Biochemist: The target is a TfoX N-terminal domain-containing protein from a Candidatus Rokubacteria bacterium.

Target sequence: MPAGAGVKWPPAPAALVRRFALATGRLRGVEARKMFGYPAVFVNGNMIAGLVRDRMAIRLAAGDRERFLVLPGATPFIAMKGRVMKQWAVVPPAMLKSPAQLGRWLTRALAHGRSLAPKPVRRSRAK

Starting antibody Fv, numbered sequentially along the heavy (H:) and light (L:) chains: VH: QVQLVQSGGGVVQPGRSLKLSCLASGYSITDSFMNWVKQRPGRGLEWIGRIGAETDFTHYNQDFKDRFTISRDKSKNTLYLQMNSLRPEDTAVYYCAREDPNIFRDWGQGTLVTVSS VL: DIQMTQSPSTLSASVGDRVTITCKASENIYNGLSWYQQKPGKAPKLLIYGASSLHTGVPSRFSGSGSGTDFTLTISSLQPDDFATYYCGQDYSGKPTFGQGTKVEVK

Predicted complex (target, then binder):
Amino acid sequence: MPAGAGVKWPPAPAALVRRFALATGRLRGVEARKMFGYPAVFVNGNMIAGLVRDRMAIRLAAGDRERFLVLPGATPFIAMKGRVMKQWAVVPPAMLKSPAQLGRWLTRALAHGRSLAPKPVRRSRAK
Amino acid sequence: QVQLVQSGGGVVQPGRSLKLSCLASGYSITDSFMNWVKQRPGRGLEWIGRIGAETDFTHYNQDFKDRFTISRDKSKNTLYLQMNSLRPEDTAVYYCAREDPNIFRDWGQGTLVTVSS
Amino acid sequence: DIQMTQSPSTLSASVGDRVTITCKASENIYNGLSWYQQKPGKAPKLLIYGASSLHTGVPSRFSGSGSGTDFTLTISSLQPDDFATYYCGQDYSGKPTFGQGTKVEVK
């Protein structure tokens, strides 16, 4: 989520939340959490996918990300200050309607997440 | 302050090869996809291909894939287009362009290649 | 491949005129469309991206609209510096494609 907004983010569309839950529910060894009220999934403490407003973001190794970014409608994930977020891309609208294609890319995201150094689980918000 | 300065063009006979250069300054060529675009005289723009930012992933327009190769030298901050088996229809101005983030924001000045039959 | 068709191919106009150029995509490209200006002997210059977002430094007399398959570039009051060729290009697919261009020339 972009820093410095200072306002509540609107909830993600219910259909998008359902699609995200179904697609990520097929992944083994992931932890579901919420980040700023949006669904997200982690492996070994590293986020691999999540929702932001009406979009889905996915975290990929550099080679996979570059192949992902040439798919129709795929874009870099751009933070609030215009900064391109390394390792991240926005899932195109058509792919959100393609469970097989989305599933294949989520499997790649999981493999990337497993290759990262584990992060301890933190209670980052004192909740 | 981003600049793309092109070189390497000229007049060549059909069947010969030519290597175009695009020197970048004001940023590292490893920060963005880099592209080549062809413009024939009096014609529109035609995308040739791109090379990746963090990797050497290449992605080509199929019309060019067999004869044209995109490469780079990161230590010289330079992008290249190797053109082989040149034909008269390859006579064009060739542009390099930076995707930032996914839009052609910065263009080189263009390099004229003339393939005389 | 996504084909981009511009109208008109050539347009004669006077300083002060409102100029409208259209671009049609052969399939839905959402808002993945950019407009470029090119003067003779020069590289293209980005004017508009995302169908309607003005690139930094571009005068506010330029505007873009549309989504899906039908897009428009408008120059609200043509200036002498605006006589040029204009191209639309789609960045939706992994293979960028461009319209054939619209030459705006002095009436």

Structural biologist: Every structure and effect here is computed rather than measured.

Biochemist: Can a design with threonine in place of H:Ala53 out-bind the starting antibody?

Structural biologist: No, it is predicted to fall short. This CDR-H2 residue keeps its backbone hydrogen bond to the target's Glu66 and adds another, while H:Thr55 and H:Asn102 also gain contacts. Those gains don't explain the decline, and alanine stays.

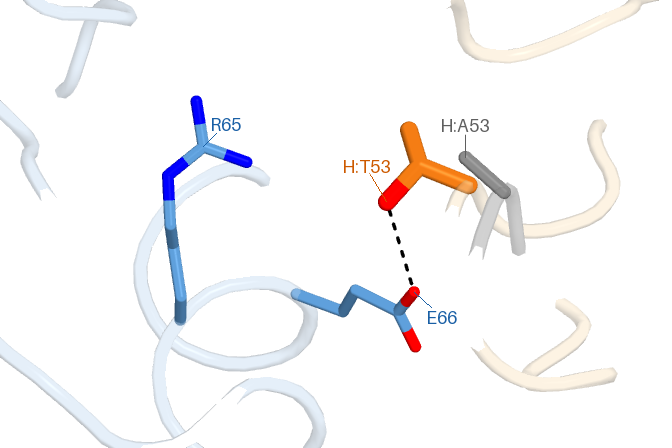
Threonine in place of H:Ala53 near target Arg65 and Glu66, with the old side chain gray, the new orange and target residues blue. The close-ups each come from a single predicted structure, whose polar contacts are dashed; the text counts only contacts that most of the models share.

Biochemist: Does affinity improve with tyrosine in place of H:Ala53 and asparagine in place of L:Tyr92?

Structural biologist: No, predicted affinity drops sharply, and no reliable pose emerges. In the parent, L:Tyr92 of CDR-L3 lies against the target's Pro72 and Gly73, hydrogen-bonding backbone to backbone with the latter. Losing that ring or crowding Glu66 could be responsible.

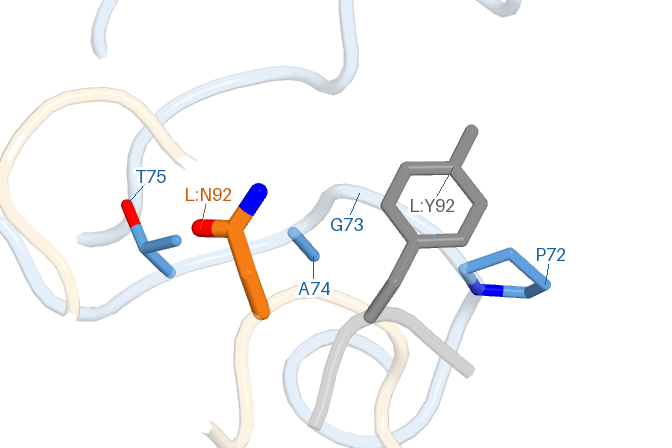
Asparagine in place of L:Tyr92, with target Pro72, Gly73, Ala74 and Thr75.

Biochemist: Would isoleucine in place of L:Tyr92 disrupt binding?

Structural biologist: Yes, predicted binding is badly disrupted, leaving the placement uncertain. Isoleucine is hydrophobic but branched, and probably cannot cover the target's Pro72 and Gly73 as the flat tyrosine ring does.

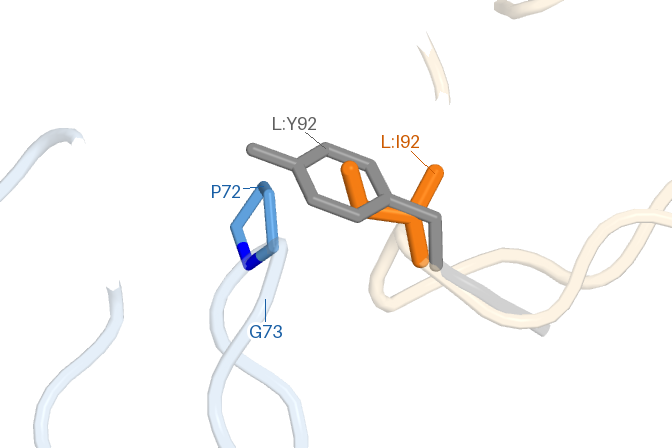
Isoleucine in place of L:Tyr92, overlaid on the parent's pose beside target Pro72 and Gly73.

Biochemist: Can arginine in place of H:Pro101 outdo the parent?

Structural biologist: Yes, the prediction says it can. Proline at this CDR-H3 position touches the target's Pro76 and Val84; arginine keeps Val84 and trades Pro76 for Ile78. Its long side chain plausibly reaches further across these nonpolar strand residues. This design becomes the parent.

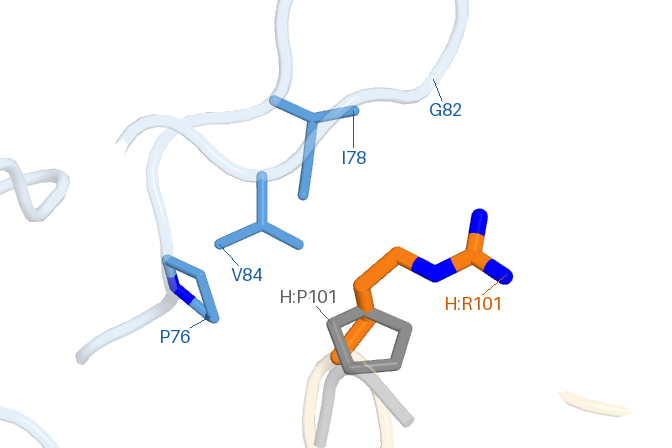
Arginine in place of H:Pro101, with target Pro76, Ile78, Gly82 and Val84.

Biochemist: Do asparagine in place of H:Phe57 and lysine in place of H:Arg101 improve affinity?

Structural biologist: No, computed affinity falls steeply, with no dependable pose. The parent's H:Phe57 spans Glu66, Arg67 and Val70 on the target helix, which small, polar asparagine is unlikely to manage. Lysine keeps the charge but may fit Ile78 and Val84 differently, so either mutation could matter.

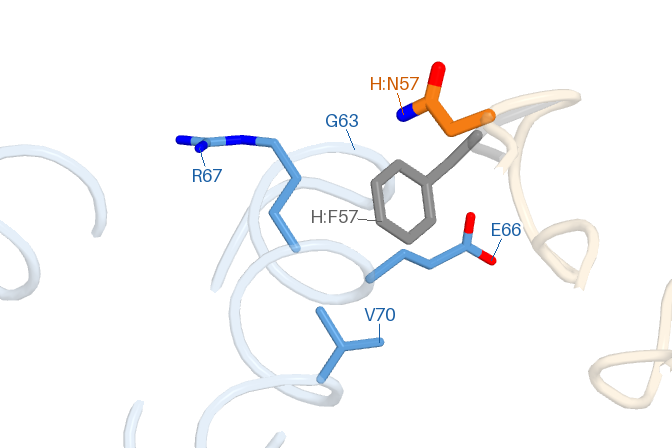
Asparagine in place of H:Phe57, overlaid on the parent's pose with target Gly63, Glu66, Arg67 and Val70.

Biochemist: Would phenylalanine in place of H:Gly52, with serine in place of H:Thr55, disrupt binding?

Structural biologist: Yes, severely in the model, which cannot settle on a complex. H:Gly52 only grazes the target's Glu66, and a ring may not fit there. H:Thr55 hydrogen-bonds to Glu66 and touches Ala62; serine retains the hydroxyl but lacks the methyl.

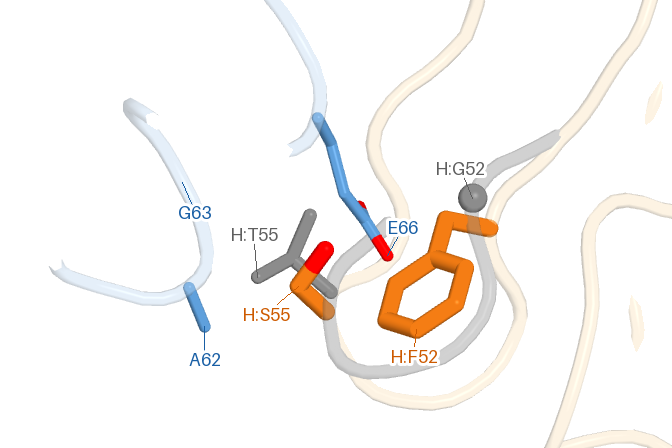
Serine in place of H:Thr55 and phenylalanine in place of H:Gly52, overlaid on the parent's pose with target Ala62, Gly63 and Glu66.

Biochemist: Can glycine in place of H:Asn102 beat the parent?

Structural biologist: No, it is expected to bind less well. Asparagine hydrogen-bonds to the backbone of the target's Ala74 and rests on Pro76, whereas glycine makes no lasting contact. H:Arg101 picks up Pro76, apparently without compensating.

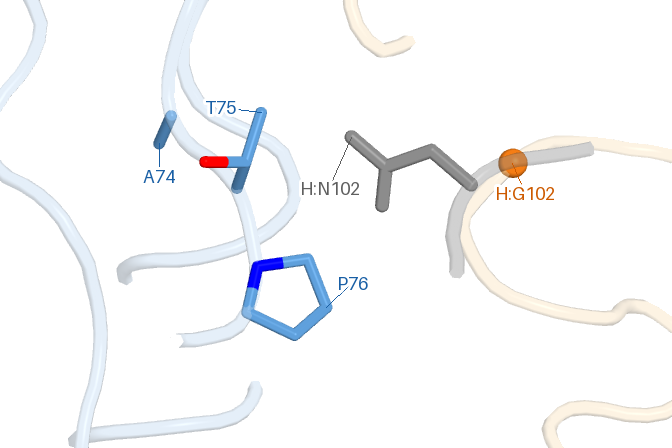
Glycine in place of H:Asn102, with target Ala74, Thr75 and Pro76.

Biochemist: Does methionine in place of H:Arg101 improve affinity?

Structural biologist: No, predicted affinity plunges and the pose becomes unreliable. Methionine might seem suited to the target's Ile78 and Val84, so hydrophobicity alone is apparently insufficient. Nor is charge essential, since proline supports a pose. The contacts leave this unexplained.

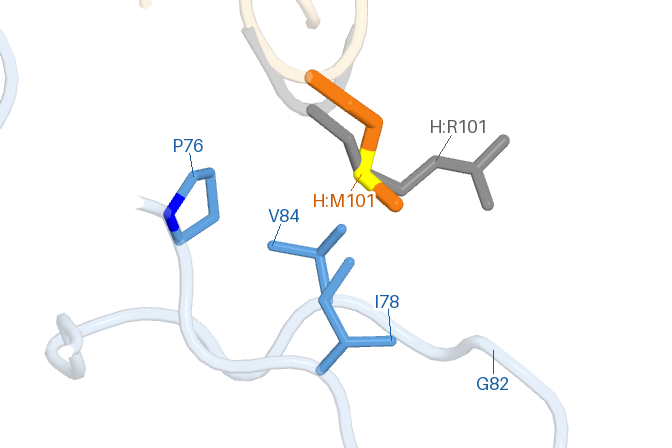
Methionine in place of H:Arg101, with target Pro76, Ile78, Gly82 and Val84.

Biochemist: Would serine in place of H:Thr55, with alanine in place of L:Gly94, disrupt binding?

Structural biologist: Yes, modelled binding suffers greatly, with no convincing pose. L:Gly94 brushes the target's Val70, where an added methyl might crowd the loop. Both designs with H:Ser55 fare badly, suggesting threonine's fit at Ala62 and Glu66 matters, but serine never appears alone.

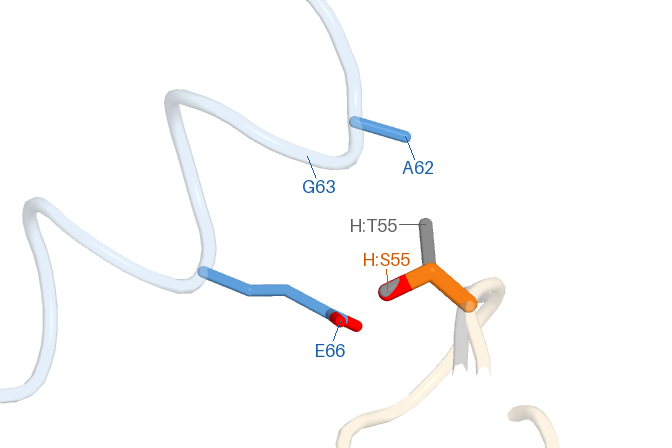
Serine in place of H:Thr55, overlaid on the parent's pose with target Ala62, Gly63 and Glu66.

Biochemist: Can a design with asparagine in place of H:Ser32 and serine in place of L:Asn31 out-bind the parent?

Structural biologist: Yes, it is predicted to, and both mutations carry forward. Neither position, in CDR-H1 and CDR-L1 respectively, touches the target consistently before or after. An effect on loop shape is conceivable, but the contacts offer no explanation.

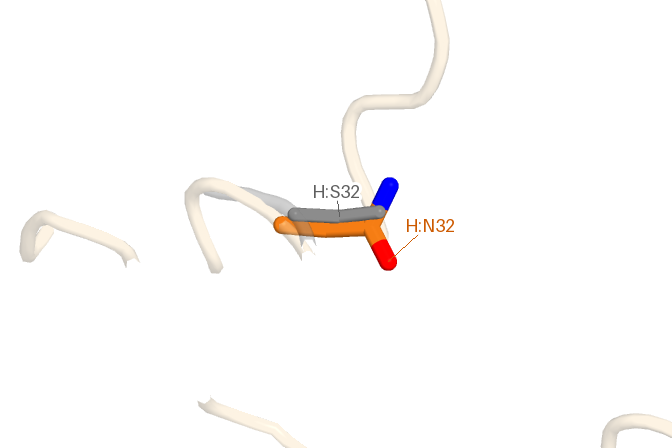
Asparagine in place of H:Ser32, with no target residue close enough to draw.

Biochemist: Does affinity improve with histidine in place of H:Arg50?

Structural biologist: No, computed affinity is far lower, and no trustworthy pose remains. Arginine in CDR-H2 leans on the target's Val70, and the shorter, polar histidine may cover that nonpolar side chain poorly.

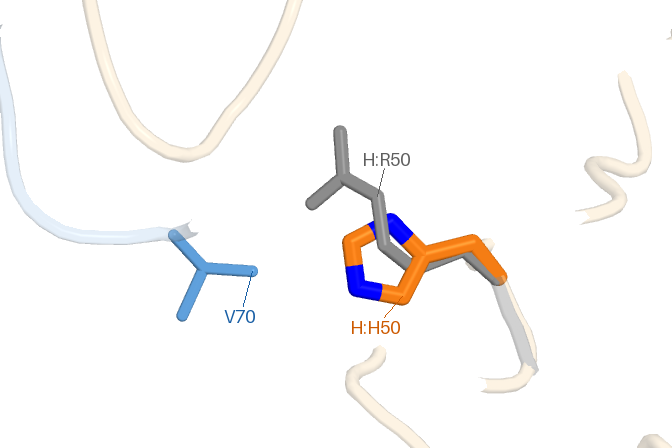
Histidine in place of H:Arg50, overlaid on the parent's pose with target Val70.

Biochemist: Would valine in place of H:Phe33 and tryptophan in place of L:Tyr92 disrupt binding?

Structural biologist: Yes, predicted binding deteriorates drastically, with no clear placement. In this parent, H:Phe33 of CDR-H1 contacts the target's Glu66, Leu69 and Val70. Valine may leave a gap there, or tryptophan may be too bulky at Pro72 and Gly73.

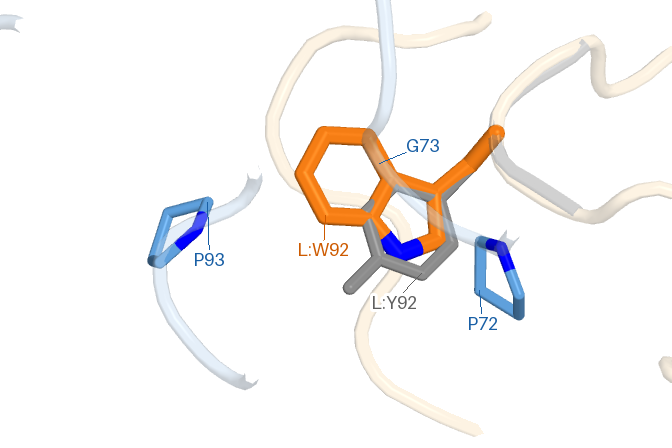
Tryptophan in place of L:Tyr92, overlaid on the parent's pose with target Pro72, Gly73 and Pro93.

Biochemist: Can lysine in place of H:Asn102, with leucine in place of H:Phe104, surpass the parent?

Structural biologist: Yes, in the prediction, making this the new parent. Lysine preserves the hydrogen bond to the target's Ala74 backbone and adds packing against Thr75 and Pro76, although H:Phe33 loses Val70. Neither residue at H:104 makes steady contact. Lysine's longer chain is a plausible cause, but leucine could contribute indirectly.

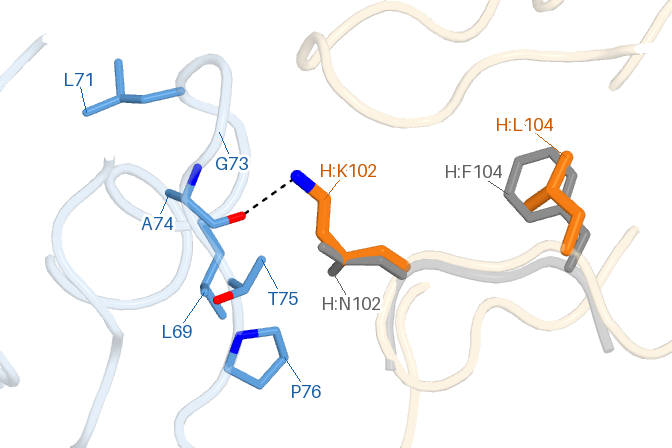
Lysine in place of H:Asn102 and leucine in place of H:Phe104, with target Leu69, Leu71 and Gly73 through Pro76.

Biochemist: Do asparagine in place of H:Arg50 and phenylalanine in place of H:Gly52 improve affinity?

Structural biologist: No, expected affinity drops heavily, and the pose is in doubt. Asparagine may not reach the target's Val70 as arginine does, and phenylalanine may again crowd Glu66. Their effects cannot be separated.

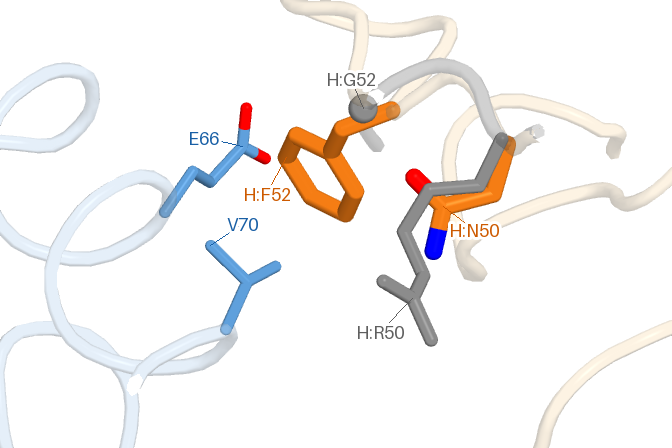
Phenylalanine in place of H:Gly52 and asparagine in place of H:Arg50, overlaid on the parent's pose with target Glu66 and Val70.

Biochemist: Would phenylalanine in place of both H:Arg50 and H:His59 disrupt binding?

Structural biologist: Yes, predicted binding weakens, though a pose survives. Both rings touch the target's Val70, as the original residues do, and L:Ser93 gains contact with Pro72. Nonpolar bulk may partly substitute for arginine, but these contacts don't account for the loss.

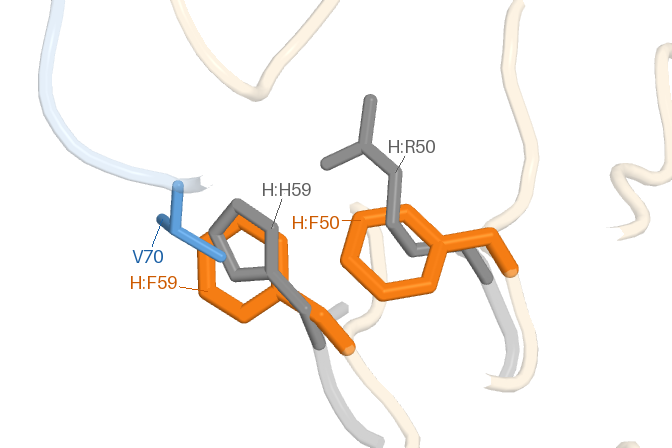
Phenylalanine in place of H:Arg50 and H:His59, with target Val70.

Biochemist: Which design comes out best, and what does this target want?

Structural biologist: The best carries H:Asn32, H:Arg101, H:Lys102, H:Leu104 and L:Ser31. It is predicted to bind far better than the start, with a confidently modelled interface.

Final sequence: VH: QVQLVQSGGGVVQPGRSLKLSCLASGYSITDNFMNWVKQRPGRGLEWIGRIGAETDFTHYNQDFKDRFTISRDKSKNTLYLQMNSLRPEDTAVYYCAREDRKILRDWGQGTLVTVSS VL: DIQMTQSPSTLSASVGDRVTITCKASENIYSGLSWYQQKPGKAPKLLIYGASSLHTGVPSRFSGSGSGTDFTLTISSLQPDDFATYYCGQDYSGKPTFGQGTKVEVK

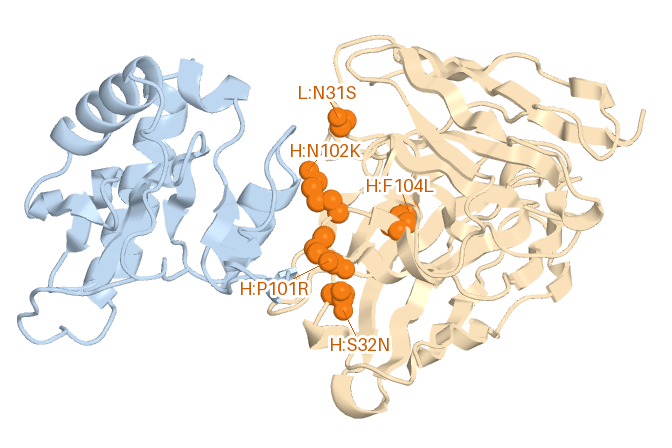
The final complex, with the target pale blue, the binder pale orange and side chains that differ from the start as orange spheres.

Structural biologist: On the target helix, the predictions favor hydrogen bonds to Glu66 from H:Thr55 and the backbone of H:Ala53 and H:Glu54, with aromatic packing from H:Phe33 and H:Phe57. Around Val70 they favor keeping H:Arg50 and H:His59 alongside H:Phe57.

Along the target's following loop and strands, they favor flat L:Tyr92 against Pro72 and Gly73, a long hydrogen-bond donor like H:Lys102 across Ala74 to Pro76, and H:Arg101 over Ile78 and Val84.

They disfavor threonine at H:53, histidine at H:50, methionine at H:101, glycine at H:102 and isoleucine at L:92. Enlarging H:Gly52 or L:Gly94, or shrinking H:Phe33, H:Thr55 or H:Phe57, also looks risky, though that evidence comes only from paired mutations.